# Substitutions in a minibinder against a NIL domain-containing protein

The target was a NIL domain-containing protein from unclassified candidate division NC10.

Target sequence: MATRRWSLTYPSKLIKEPVLYRVAKDYKLVPNIRKARVTETTGEVLVDFSGKEEDLKKGLNYLTGLGITVKEVRE

Starting binder sequence: QKRKPSDKEFEKLMKWAFRKVLKAAKKVGDDEDKRAQILNAYVNVSLKMDEYNEEDFKNAFKEEVEKVLQ

All structures and effects on binding came from computational prediction, and none was measured.

## 1. Arginine 35 to glycine

Changing arginine 35 to glycine, in the binder's second helix, improved predicted binding over the starting design and gave a new template for further substitutions. The arginine had only grazed target Ala36 and Val38, and glycine kept the light touch on Ala36. Binder Asp33 gained a salt bridge to target Lys35, while the hydrogen bond from Asn40 to target Asn32 and the salt bridge from Asp50 to target Lys25 disappeared. Glycine usually costs helix stability, but removing a long side chain may have let this helix settle against the target's strand.

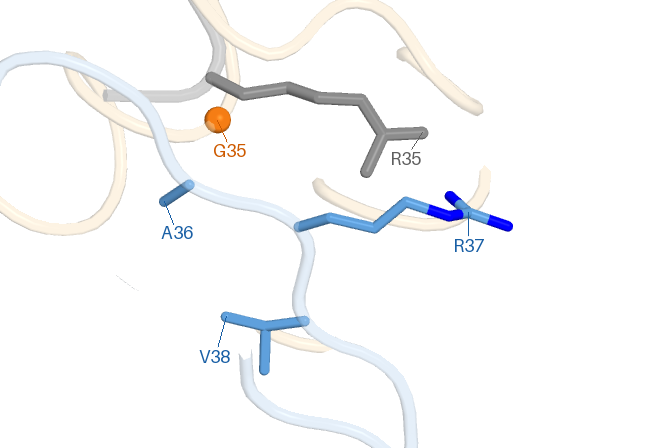
Arginine 35 to glycine beside target Ala36, Arg37 and Val38, with the old side chain gray, the new one orange and target residues blue. Throughout, dashed lines are the polar contacts of just the one model drawn; the text counts only contacts that most of the models share.

## 2. Phenylalanine 18 to methionine, alanine 60 to valine

Phenylalanine 18 to methionine in the first helix, combined with alanine 60 to valine in the third, scored above the template, and both were kept. The phenylalanine had rested against target Ile15 and Lys16, whereas methionine held only Lys16. Binder Leu22 now reached target Ile15, and Ala25 met target Val38. Position 60 had no lasting target contact in either form. Neither substitution could be credited from this design alone.

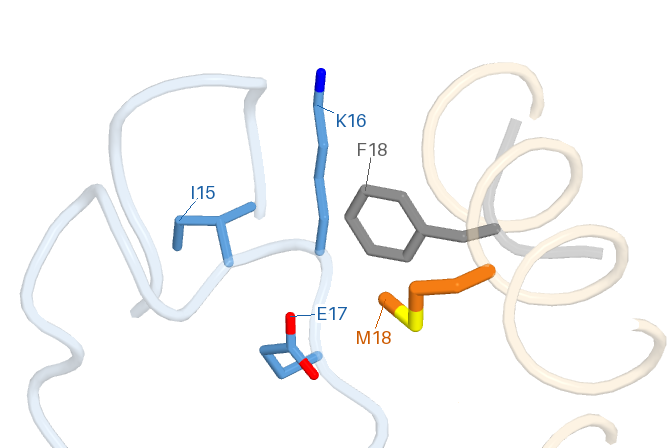
Phenylalanine 18 to methionine, with target Ile15, Lys16 and Glu17.

## 3. Lysine 12 to alanine

Lysine 12 to alanine, in the first helix, was predicted to be tolerated, and the template stayed as it was. Neither residue engaged the target steadily. A salt bridge between binder Asp30 and target Arg37 vanished without evident cost, suggesting that it contributed little.

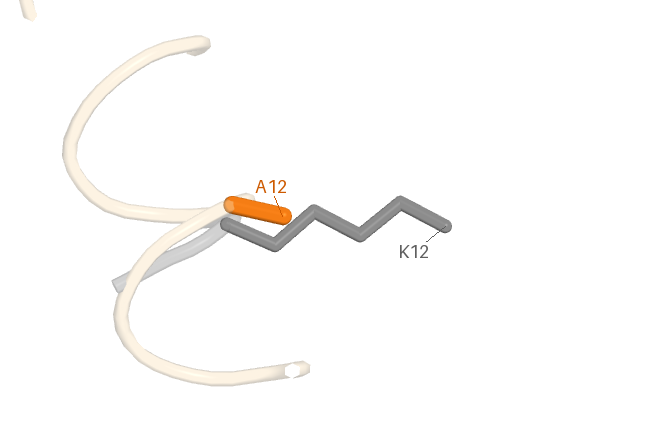
Lysine 12 to alanine, with no target residue near enough to be drawn.

## 4. Valine 43 to phenylalanine

Valine 43 to phenylalanine, in the second helix, reduced predicted binding and was dropped. Valine had sat against target Leu20, and the ring extended to target Tyr21, Pro31 and Ile33 as well. Although binder Leu22 picked up target Val38, Tyr42 lost target Pro18 and Leu47 lost target Lys25. The patch was hydrophobic, but a rigid ring may have been too bulky to fit without displacing its neighbours.

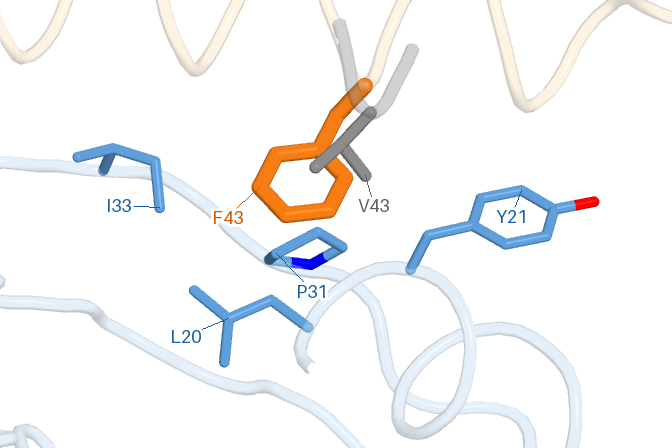
Valine 43 to phenylalanine among target Leu20, Tyr21, Pro31 and Ile33.

## 5. Valine 43 to leucine

With valine 43 changed to leucine, predicted binding was essentially unchanged, so valine remained. Leucine reached the same target residues as phenylalanine had, and binder Tyr42 again lost target Pro18. This time, however, Met18 took up Pro18, and Leu47 kept target Lys25 while adding target Pro31. The site seemed to accommodate a flexible aliphatic group more easily than a ring, without rewarding the extra contact.

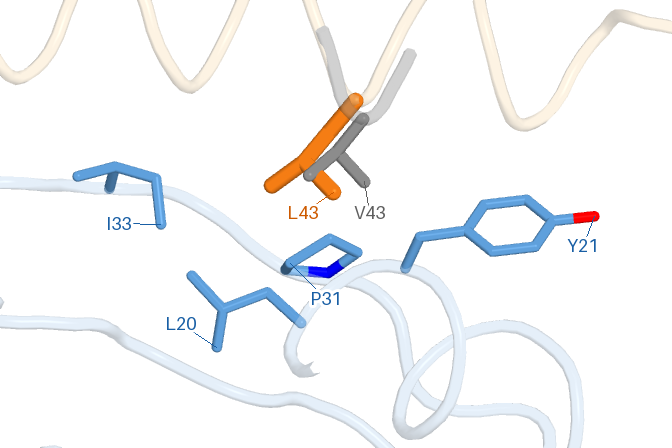
Valine 43 to leucine among target Leu20, Tyr21, Pro31 and Ile33.

## 6. Methionine 18 to phenylalanine

Reverting methionine 18 to phenylalanine scored about level with the template, which kept methionine. The ring recovered target Ile15, and binder Leu22 shifted from that residue to target Thr39. Binder Ala25 and Val43 lost target Val38 and Leu20, respectively. Either hydrophobic residue apparently served at position 18, hinting that Val60 had mattered in design 2.

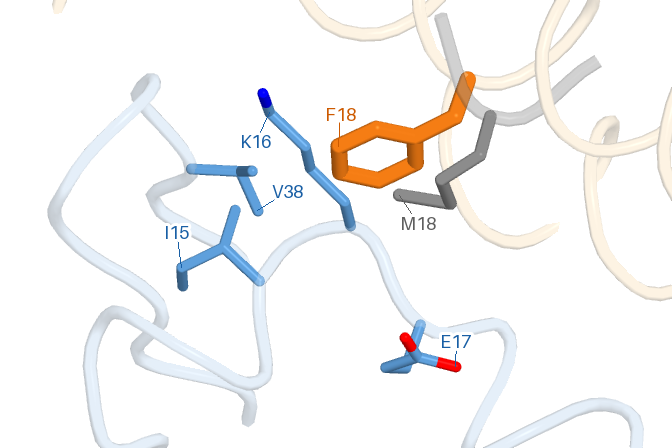
Methionine 18 to phenylalanine, with target Ile15, Lys16, Glu17 and Val38.

## 7. Aspartate 31 to isoleucine, serine 46 to tyrosine

Aspartate 31 to isoleucine in a loop, together with serine 46 to tyrosine in the second helix, was predicted to be severely damaging and was discarded. In the template, Asp31 brushed target Ala36 and Ser46 lay against target Tyr21. The new design could not be placed reliably on the target, leaving no contacts to compare. A tyrosine may have lacked room beside Tyr21, but the loop substitution could also have been responsible.

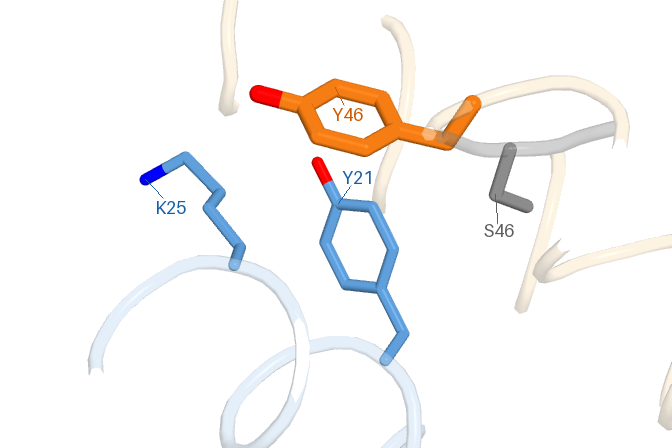
Serine 46 to tyrosine near target Tyr21 and Lys25.

## 8. Phenylalanine 61 to methionine

Phenylalanine 61 to methionine, in the third helix, was predicted to be advantageous and entered the template. Neither side chain made a persistent target contact, and the interface showed only losses: binder Ala25 left target Val38, and Tyr42 eased off target Pro18. The contacts did not explain the gain, though repacking within the binder was one possibility.

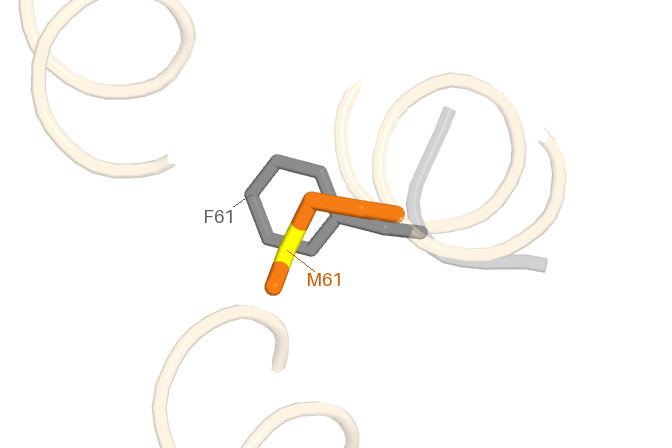
Phenylalanine 61 to methionine, with no target residue within drawing range.

## 9. Leucine 22 to asparagine

Leucine 22 to asparagine, in the first helix, scored below the template and was not kept. Leucine had nestled against target Ile15, Lys16 and Thr39, whereas asparagine merely skimmed Ile15 and Lys16. Binder Met18 gained target Glu17 and Pro18, Met14 lost that proline, and Lys26 met target Glu40. A polar amide was probably a poor replacement for a hydrophobic group spanning these two stretches of the target.

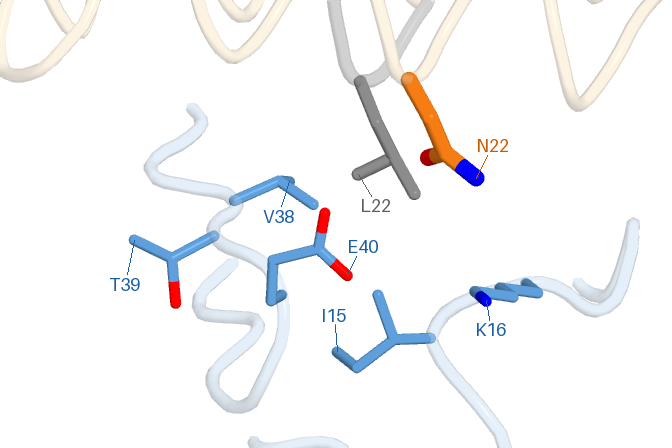
Leucine 22 to asparagine, with target Ile15, Lys16, Val38, Thr39 and Glu40.

## 10. Leucine 22 to isoleucine

Leucine 22 to isoleucine improved predicted binding and was carried forward. Isoleucine retained target Lys16 and Thr39 and exchanged target Ile15 for Glu40. Binder Leu39 moved from target Ala36 to Leu20, and Glu11 lost its salt bridge to target Arg22. Since the two side chains are alike in size and hydrophobicity, shape was the likely difference, with branching nearer the backbone perhaps suiting the target's Thr39–Glu40 loop.

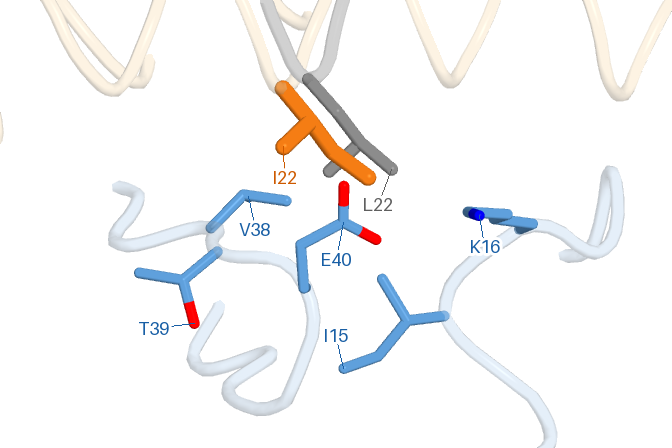
Leucine 22 to isoleucine, with target Ile15, Lys16, Val38, Thr39 and Glu40.

## 11. Lysine 26 to tyrosine, asparagine 40 to tyrosine, tyrosine 42 to phenylalanine

A design combining lysine 26 to tyrosine, asparagine 40 to tyrosine and tyrosine 42 to phenylalanine scored far below the template and was set aside. On the first helix, Tyr26 covered target Val38, Thr39 and Glu40, where lysine had scarcely reached Glu40. On the second, Phe42 pressed more closely on target Pro18, and Tyr40 still lay against target Ile33 but lacked the asparagine's hydrogen bond to its backbone.

Binder Met18 gained target Glu17 and Pro18, Ile22 traded target Lys16 and Thr39 for Ile15, and Lys15 lost its salt bridge to target Glu17. The missing hydrogen bond was a plausible cause, since a covered backbone group needs a polar partner, but no design isolated it.

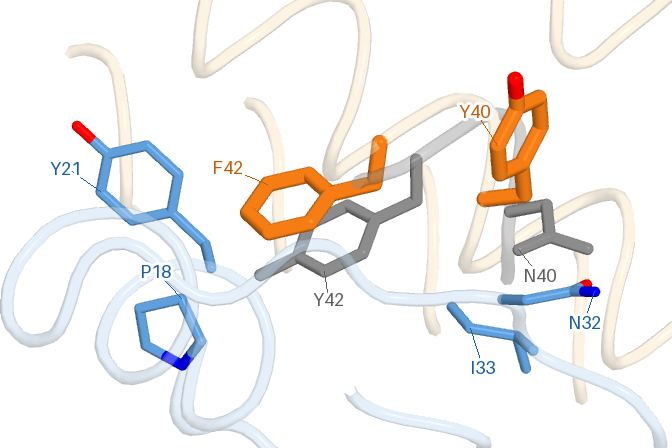
Asparagine 40 to tyrosine and tyrosine 42 to phenylalanine, with target Pro18, Tyr21, Asn32 and Ile33.

## 12. Tyrosine 42 to glutamine

Tyrosine 42 to glutamine was predicted to be damaging, so tyrosine stayed. Both made only glancing contact with target Pro18, and glutamine also brushed target Tyr21. Elsewhere, binder Ile22 lost target Thr39 and Leu39 lost target Leu20, while Glu11 paired with target Arg22 and Met18 met target Glu17 and Pro18. The ring may have mattered mainly by holding other binder side chains in place.

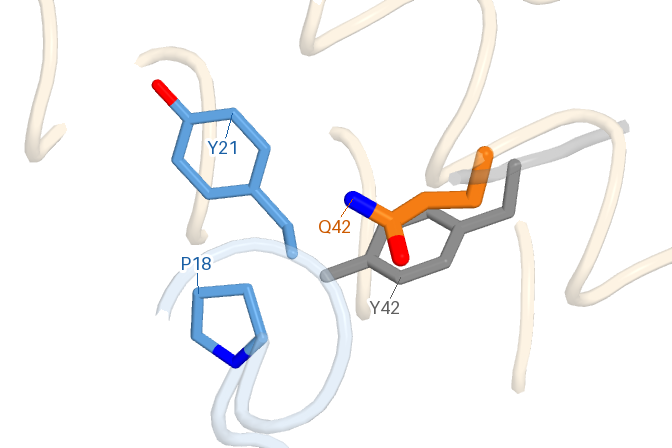
Tyrosine 42 to glutamine beside target Pro18 and Tyr21.

## 13. Proline 5 to tyrosine, aspartate 31 to asparagine, aspartate 33 to glutamate

Together, proline 5 to tyrosine, aspartate 31 to asparagine and aspartate 33 to glutamate improved predicted binding, and all three joined the template. Position 5, in the N-terminal loop, had no stable target contact before or after, and position 31 gave up its faint touch on target Ala36. In the second helix, Asp33's salt bridge to target Lys35 gave way to a marginal contact between Glu33 and target Arg34. These contacts neither accounted for the gain nor singled out a substitution.

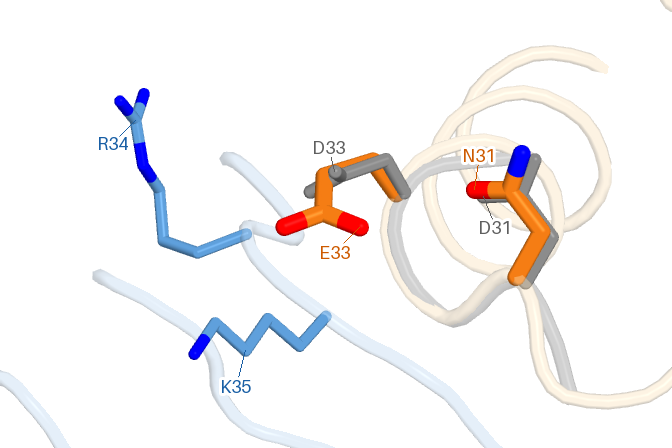
Aspartate 33 to glutamate and aspartate 31 to asparagine, near target Arg34 and Lys35.

## 14. Arginine 19 to aspartate, leucine 39 to valine

Arginine 19 to aspartate, paired with leucine 39 to valine, left predicted binding about the same, and neither was adopted. On the first helix, Asp19 formed a salt bridge with target Lys16, against which the arginine had simply rested. On the second, Val39 held target Ile33 but fell short of target Leu20 and Val45. Better charge pairing may have offset poorer hydrophobic filling, or both effects may have been small.

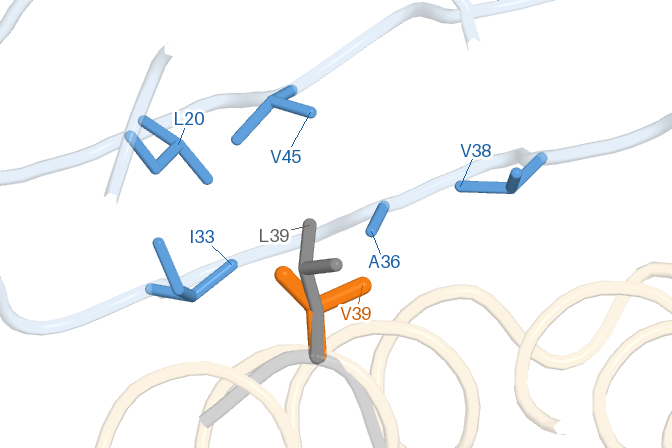
Leucine 39 to valine among target Leu20, Ile33, Ala36, Val38 and Val45.

## 15. Methionine 18 to phenylalanine, isoleucine 22 to arginine, glycine 35 to arginine

Changing methionine 18 to phenylalanine, isoleucine 22 to arginine and glycine 35 to arginine reduced predicted binding, and the template was retained. Phe18 added target Ile15, and Arg35 leaned on target Ala36 and hydrogen-bonded to the backbone of target Val38. Arg22, however, gave up isoleucine's packing and put a positive charge beside target Lys16. Binder Phe10 lost target Pro18, Met14 lost target Tyr21, and the salt bridge from Lys15 to target Glu17 broke. Repulsion at position 22 was a likely contributor, though undoing the earlier gain at 35 could also have counted.

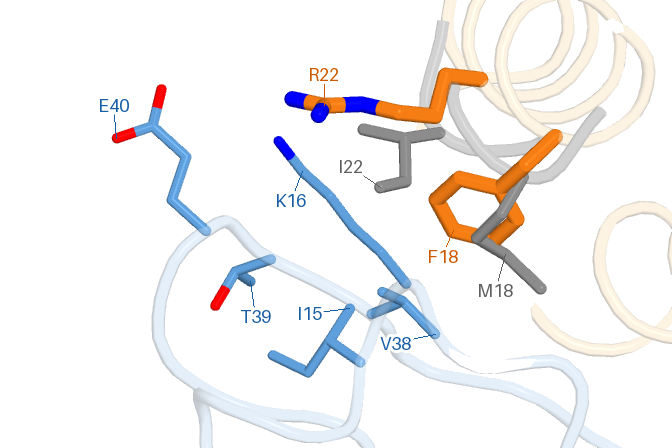
Isoleucine 22 to arginine and methionine 18 to phenylalanine, with target Ile15, Lys16, Val38, Thr39 and Glu40.

## 16. Isoleucine 22 to valine

Isoleucine 22 to valine scored below the template and was rejected. Valine kept target Thr39 and Glu40 but no longer reached target Lys16. New contacts from binder Ala25 to target Val38 and from Lys26 to target Glu40 did not compensate. Branching alone thus seemed insufficient, and isoleucine's extra carbon was probably needed to bridge the two target loops.

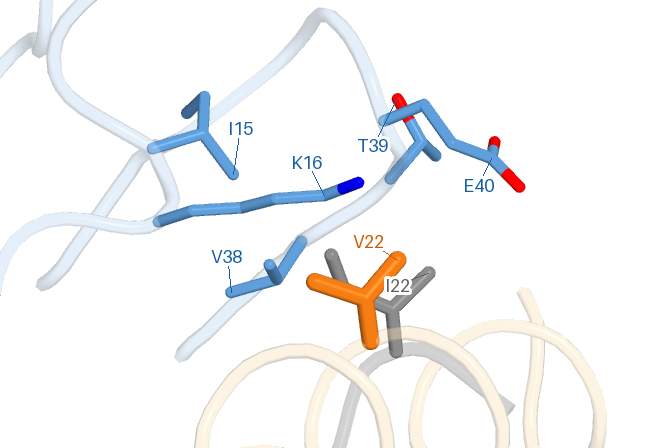
Isoleucine 22 to valine, with target Ile15, Lys16, Val38, Thr39 and Glu40.

## 17. Aspartate 30 to tyrosine

Aspartate 30 to tyrosine, in the loop after the first helix, was predicted to be tolerated but was not taken forward. Aspartate had hardly touched target Arg37, whereas tyrosine lay across target Val38 and Thr39, and binder Ile22 also reached Val38. Covering more surface here apparently brought no net benefit.

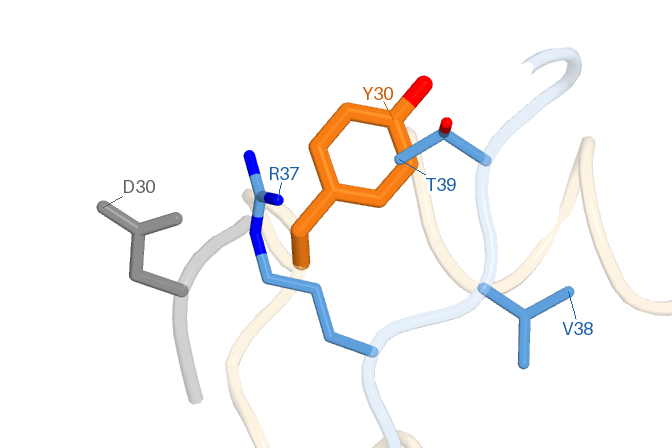
Aspartate 30 to tyrosine beside target Arg37, Val38 and Thr39.

## 18. Aspartate 30 to glutamate

After aspartate 30 was changed to glutamate, predicted binding was much the same, and aspartate remained. The longer acid still made only slight contact with target Arg37 and formed no salt bridge, consistent with a permissive position at the rim of the interface.

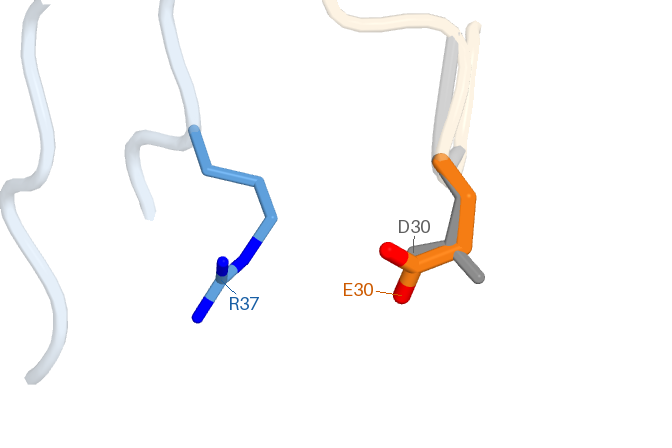
Aspartate 30 to glutamate beside target Arg37.

## 19. Leucine 39 to phenylalanine

Leucine 39 to phenylalanine sharply reduced predicted binding and was discarded. The ring kept leucine's contacts with target Leu20, Ile33 and Val45 and added target Ala36 and Val38, while binder Arg19 came away from target Lys16. Leucine probably already filled this hydrophobic hollow, so the wider contact may have reflected crowding.

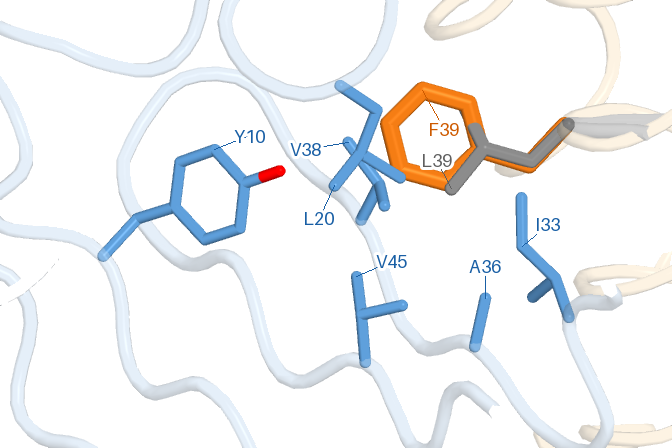
Leucine 39 to phenylalanine among target Tyr10, Leu20, Ile33, Ala36, Val38 and Val45.

## The best design and what the target favored

Design 13 was the best overall, scoring far above the starting binder with a confidently predicted interface. It differed from the start in carrying Tyr5, Met18, Ile22, Asn31, Glu33, Gly35, Val60 and Met61.

Final sequence: QKRKYSDKEFEKLMKWAMRKVIKAAKKVGDNEEKGAQILNAYVNVSLKMDEYNEEDFKNVMKEEVEKVLQ

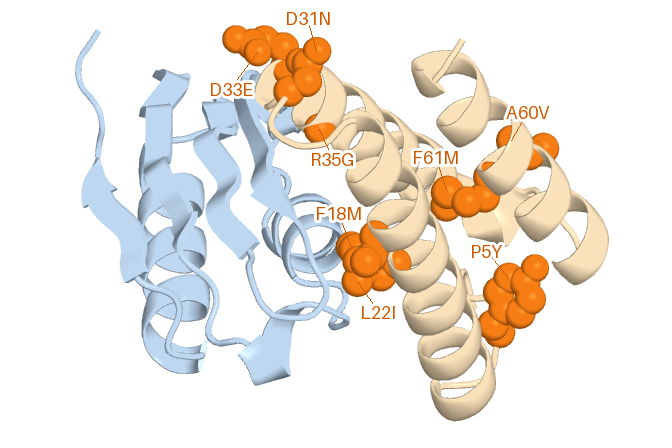
The final complex, with the target pale blue, the binder pale orange and side chains that differ from the start as orange spheres.

On the binder's second helix, the predictions favored moderately sized aliphatic residues: leucine at 39 against target Leu20, Ile33 and Val45, and valine or leucine at 43 against Leu20. Glycine was preferred to arginine at 35, and tyrosine to glutamine at 42. Binder Asn40 hydrogen-bonded to the backbone of target Ile33, and the backbone of Glu32 to that of target Ala36. The binder's small Ala36 lay along the same strand, while Ser46 and Leu47 met the target helix around Tyr21.

On the first helix, the clearest preference was for isoleucine at 22, spanning target Lys16, Thr39 and Glu40, while position 18 accepted methionine or phenylalanine. Binder Phe10 and Met14 covered target Pro18 and Tyr21, and Lys15 paired with target Glu17, although these positions were never varied.

The predictions argued against phenylalanine at 39 or 43 and against a shorter or polar residue at 22. Arginine at 22 and tyrosine at 40 or 46 were also suspect, though seen only alongside other substitutions. Overall, they favored hydrophobic side chains sized to their sites, with the hydrogen bonds to the target's backbone preserved, over larger residues that simply touched more of its surface.